Changing a minibinder against a bacterial DUF5655 protein

A methionine set between two prolines in a loop was the most distinctive residue of the site on this target, a bacterial DUF5655 domain-containing protein. The binder was a 64-residue miniprotein with three helices. All structures and outcomes here were computed predictions, unverified by experiment.

Target sequence: MAKTSGEIEKEFIDTAKEKTGKSFQDWLKLVQSSGIEKRNDILEWLKKGHGLNHLQAQLITGIYLNNGNPVYINENALLENQFSKCPEMRSVFDSISKKIISSFQGTQLIPKKTYLSFTAVREFAAINVKPNEIRLGLDLGDEPFSETLQKSKLTGPMPRISHMLVFTEANQFDKNVMALLTNSYTRTNSKK

Starting binder: MEELKKKLKKMSDEELEEILDAVSDRLKIYGLGPDMEPKESWTKREGIIYWIALGIDILKQLEQ

At the start, the binder's second helix lay against that methionine, Met158, and formed salt bridges with the target's Arg122 and Arg160. A long binder loop ran across the site, and the third helix rested on the target's Asn53, His54 and Leu55. Each trial altered the best design so far, called the working design.

Trial 1 put glutamine in place of Glu17 in the second helix and histidine in place of Pro38 in the loop. The glutamate had formed a salt bridge with target Arg160, while the proline had grazed target Leu154 and Thr155. The pair was a probable impairment and was dropped. Glutamine still lay against the arginine but lacked the complementary charge, and histidine found no steady partner. Either change could have been responsible.

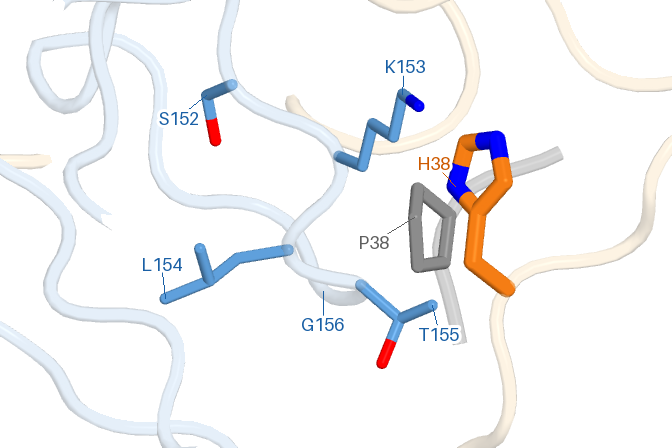
Histidine in place of Pro38 near target Ser152 to Gly156, with the old side chain gray, the new one orange and target residues blue. The close-ups each come from a single predicted structure, whose polar contacts are dashed; some don't hold up in repeat predictions, and the text doesn't count them.

Trial 2 put valine in place of Gly31, a loop residue that had brushed target Ser5 and Tyr72. Predicted affinity fell sharply. Valine made only glancing contacts, and despite some gains elsewhere, binder Tyr30 lost its backbone hydrogen bond to target Ser5 and binder Asp25 its salt bridge to target Arg122. Glycine allows backbone angles that valine resists, so the loop had probably been forced out of shape.

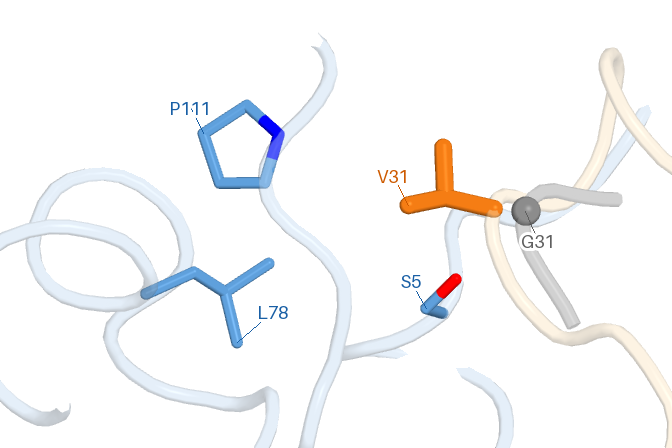
Valine in place of Gly31, with target Ser5, Leu78 and Pro111.

Trial 3 put serine in place of Gly33, whose backbone had hydrogen-bonded to target Gln58. The variant was predicted to bind about equally well and was not kept. The bond survived, although binder Leu32 lost contact with target Ile8. This loop position apparently had room for a small side chain.

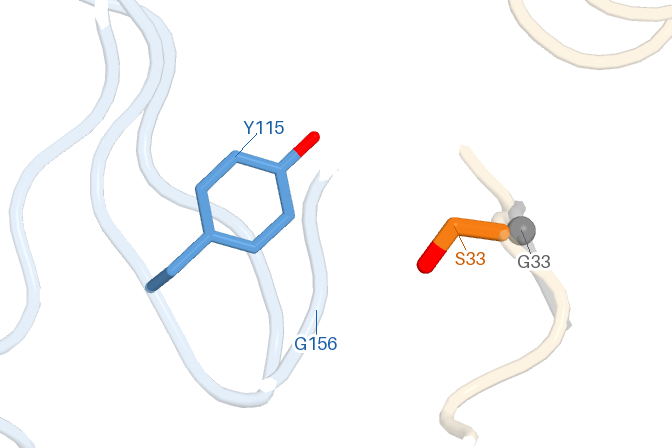
Serine in place of Gly33, with target Tyr115 and Gly156.

Trial 4 put tryptophan in place of Pro38 and tyrosine in place of Gly47, in the third helix. The proline had lightly touched target Leu154 and Thr155, and the glycine target Pro159. Following these changes, the modelled complex was less stable. Tryptophan reached target Phe145, Lys151 and Ser162, while tyrosine only skimmed Pro159. Contacts elsewhere gave way, including the hydrogen bond from binder Asp57 to target His54, suggesting that the added bulk had shifted the binder.

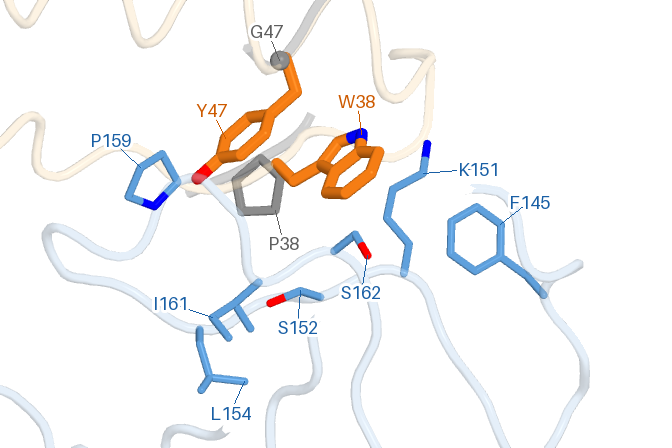
Tryptophan in place of Pro38 and tyrosine in place of Gly47, with target Phe145, Lys151, Pro159 and Ser162.

Trial 5 combined serine in place of Gly33 with tyrosine in place of Trp51. The glycine had bonded to target Gln58, and the tryptophan, in the third helix, had rested on target Met158 and Pro159. Next to the working design, this variant was predicted to bind better, and both changes were carried forward. Those contacts persisted, while binder Ser24 gained packing against target Met158 and binder Pro38 against target Leu154. Since serine alone had been neutral, tyrosine probably made the difference, its smaller ring perhaps letting the binder settle closer.

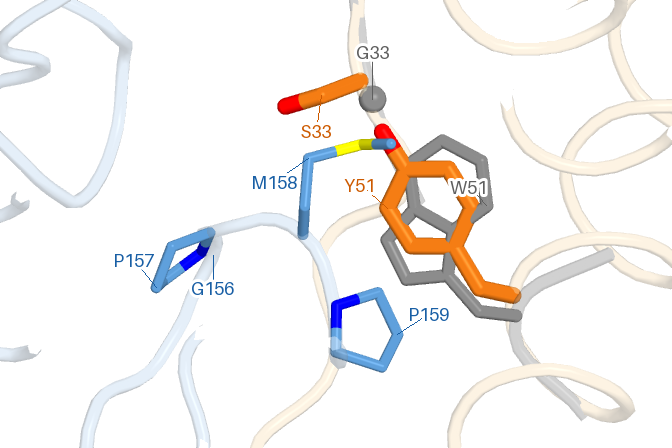
Tyrosine in place of Trp51 and serine in place of Gly33, with target Gly156 to Pro159.

Trial 6 put glutamate in place of Asp57, which had hydrogen-bonded from the third helix to the backbone of target His54. Modelled with the target, the variant seemed a weaker binder. Glutamate kept the bond and also lay against the histidine, so the contacts did not explain the loss. Its longer side chain may have been costlier to hold still.

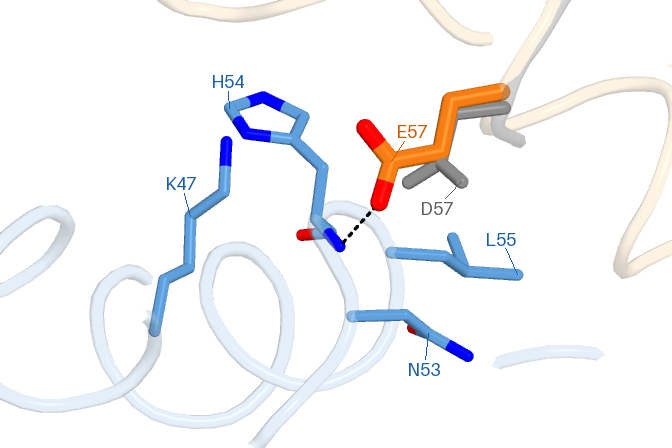
Glutamate in place of Asp57, with target Lys47, Asn53, His54 and Leu55.

Trial 7 put glutamate in place of Lys9, a first-helix residue with no lasting target contact. The prediction was a probable wash, and lysine stayed. A salt bridge appeared between binder Asp35 and target Arg39, but the glutamate itself had no steady partner, presumably lying too far away for its charge to matter.

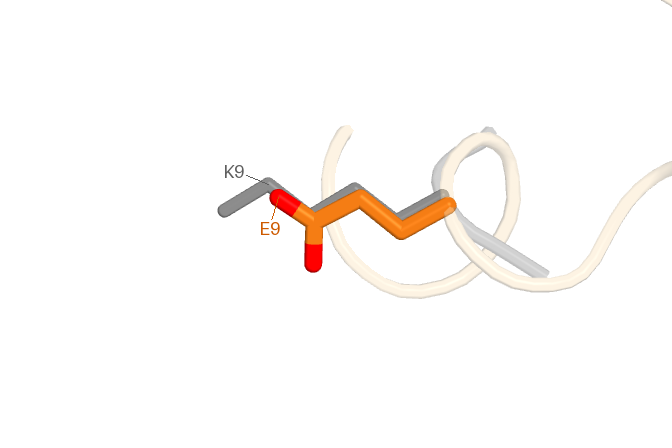
Glutamate in place of Lys9, with no target residue near enough to draw.

Trial 8 put isoleucine in place of Tyr51, which had covered target Met158 and Pro159. Predicted affinity went down. Isoleucine reached only the proline, and several binder loop contacts rearranged. An aromatic ring seemed better able to span both target residues than a short, branched chain.

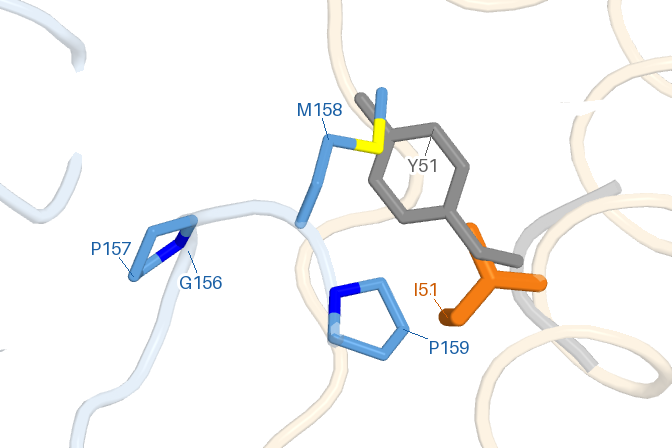
Isoleucine in place of Tyr51, with target Gly156 to Pro159.

Trial 9 put lysine in place of Leu62, which had nestled against target Ile8 and Leu55 near the end of the third helix. The variant was predicted to bind far worse. It could not be placed reliably on the target, so its contacts were unknown. Bringing a charge onto a hydrophobic patch was the likely cause.

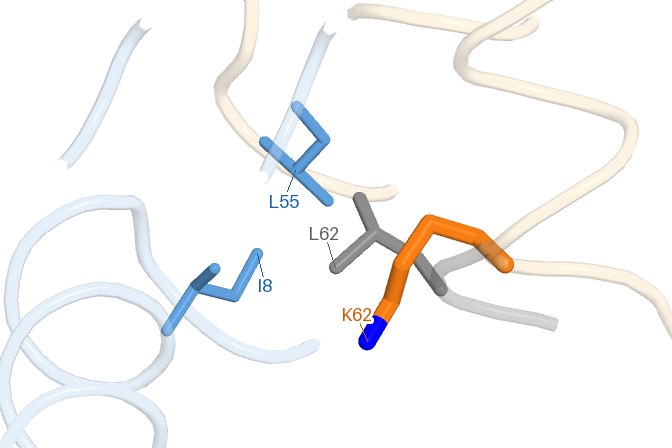
Lysine in place of Leu62, with target Ile8 and Leu55.

Trial 10 put asparagine in place of Asp57, the partner of the target's His54 backbone. Following this change, the computed complex was less stable. Asparagine lost the hydrogen bond, and binder Leu20 and Ser24 came off target Met158. The two side chains are similar in size, so aspartate's charged group was probably the better acceptor here.

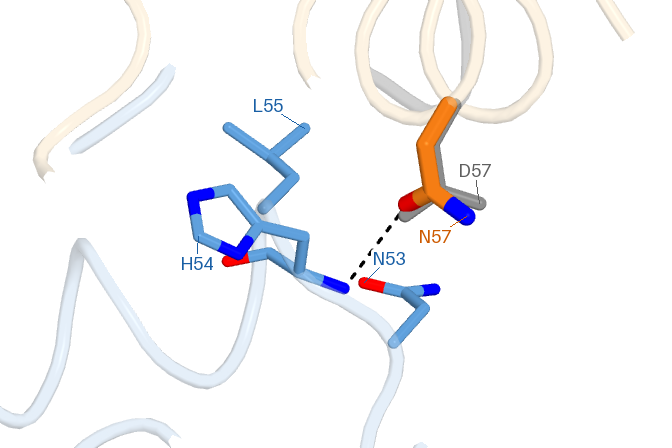
Asparagine in place of Asp57, with target Asn53, His54 and Leu55.

Trial 11 put aspartate in place of Ile29, in the second helix, and serine in place of Asp57. The isoleucine had grazed target Ala2 and Lys3, and Asp57 had held the target's His54 backbone. Compared with the working design, the variant was expected to bind worse. The new aspartate had no steady contact, and serine lost the hydrogen bond, perhaps for lack of reach. The two effects could not be separated.

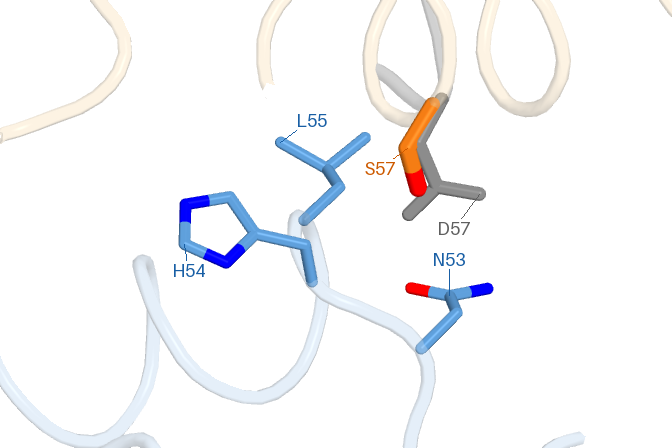
Serine in place of Asp57, with target Asn53, His54 and Leu55.

Trial 12 put glutamate in place of Gln61, a third-helix residue that had touched and hydrogen-bonded to target Asn53. In the modelled complex the variant seemed a stronger binder, and it became the working design. Glutamate kept those contacts and added packing against target Leu55. Its charge may also have suited the nearby target Lys19, although no salt bridge appeared.

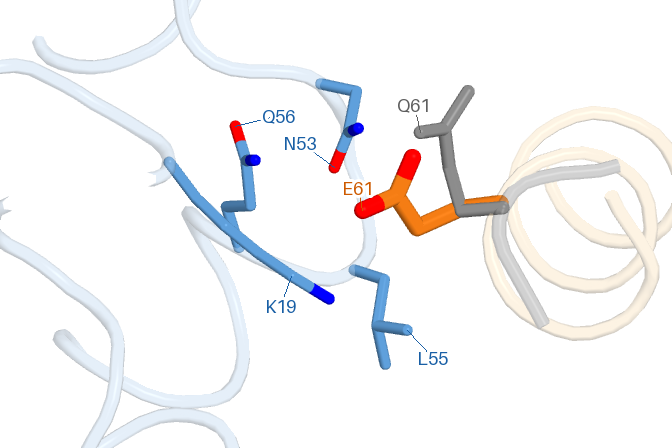
Glutamate in place of Gln61, with target Lys19, Asn53, Leu55 and Gln56.

Trial 13 put histidine in place of Tyr50, which had hydrogen-bonded from the third helix to target Glu44. This was a probable improvement and was carried forward. Histidine made no steady target contact. In the loop, binder Asp35 gained a hydrogen bond to target Gln58, while binder Met36 left target Pro159. The contacts gave no clear explanation, and the benefit may have been indirect.

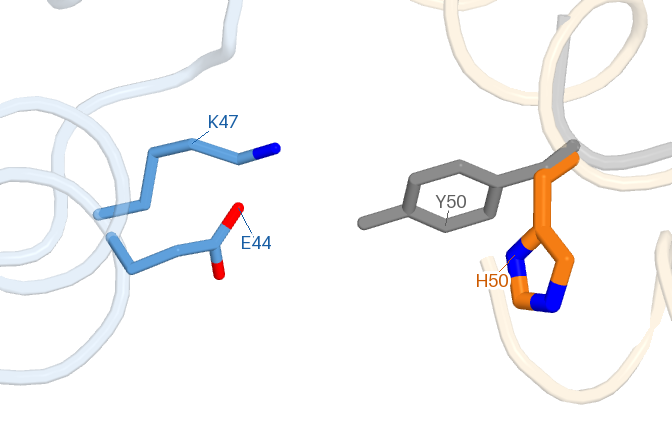
Histidine in place of Tyr50, with target Glu44 and Lys47.

Trial 14 put valine in place of Leu62, which had sat against target Ile8 and Leu55. Predicted affinity stayed about level, and leucine was retained. Valine reached only Ile8. Taken with the lysine result, this suggested that hydrophobic character mattered more here than exact size.

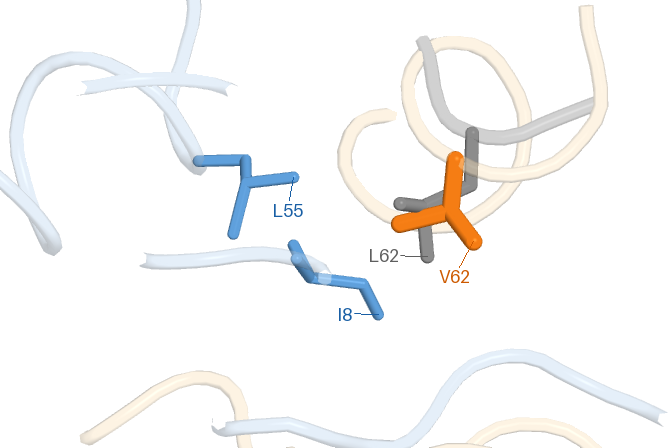
Valine in place of Leu62, with target Ile8 and Leu55.

Trial 15 put proline in place of Asp35. This loop aspartate had formed a salt bridge with target Lys113, hydrogen-bonded to target Gln58 and touched target Thr114. The variant was predicted to bind much worse. Proline merely rested against Gln58, and binder Ser33 lost its bond to that residue too. Both the missing charge and the constrained backbone probably contributed.

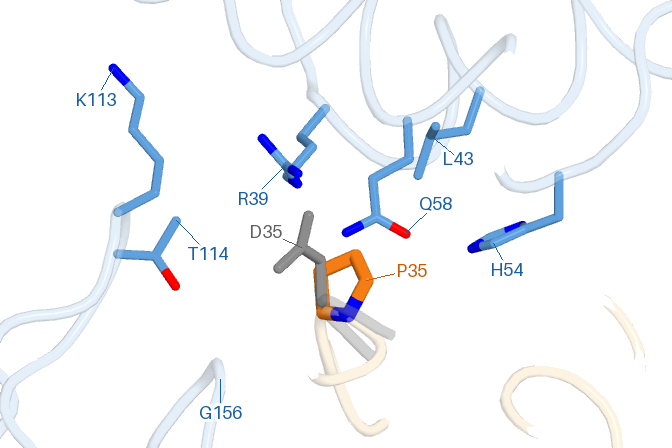
Proline in place of Asp35, with target Arg39, Gln58, Lys113 and Thr114 among the surrounding residues.

Trial 16 put threonine in place of Pro38, which by then lay against target Lys153 and Leu154. Following this change, the modelled complex was far less stable. Threonine only brushed the target. Although some loop contacts formed, binder Pro34 lost its backbone bond to target His54, and binder Leu20 and Ser24 left target Met158. Proline's rigidity had probably helped to position the whole loop.

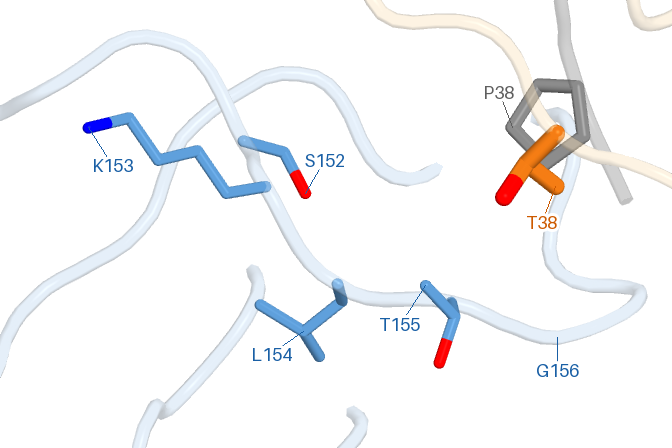
Threonine in place of Pro38, with target Ser152 to Gly156.

The best design overall came from trial 13 and carried Ser33, His50, Tyr51 and Glu61. It was predicted to bind far better than the start, with a confidently modelled interface.

Final binder: MEELKKKLKKMSDEELEEILDAVSDRLKIYGLSPDMEPKESWTKREGIIHYIALGIDILKELEQ

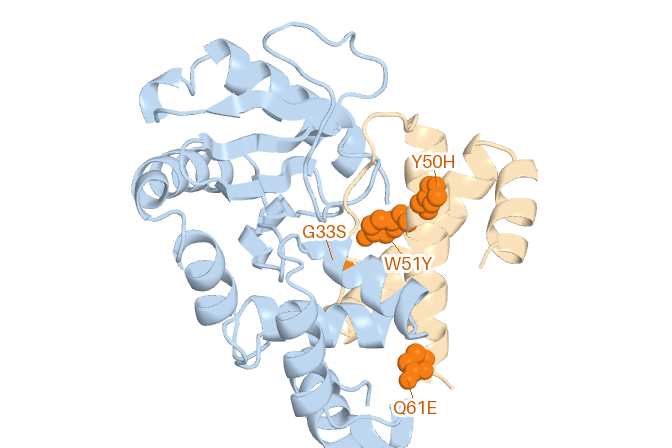
The whole final complex, with the target pale blue, the binder pale orange and the side chains that differ from the start as orange spheres.

The predictions favored an aromatic ring at binder position 51, preferably tyrosine, over target Met158 and Pro159, with binder Leu20 alongside. The best design kept acidic residues at 17, 21 and 25 facing target Arg160 and Arg122. Along the third helix, the preferences were aspartate at 57 for the target's His54 backbone, glutamate at 61 for target Asn53, a hydrophobic residue at 62 for target Ile8, and histidine over tyrosine at 50. The binder loop fared best with Gly31, Pro38, and Asp35 paired with target Lys113.

The predictions argued most strongly against valine at binder position 31, proline at 35, threonine at 38 and lysine at 62, and they disfavored even close relatives of aspartate at 57.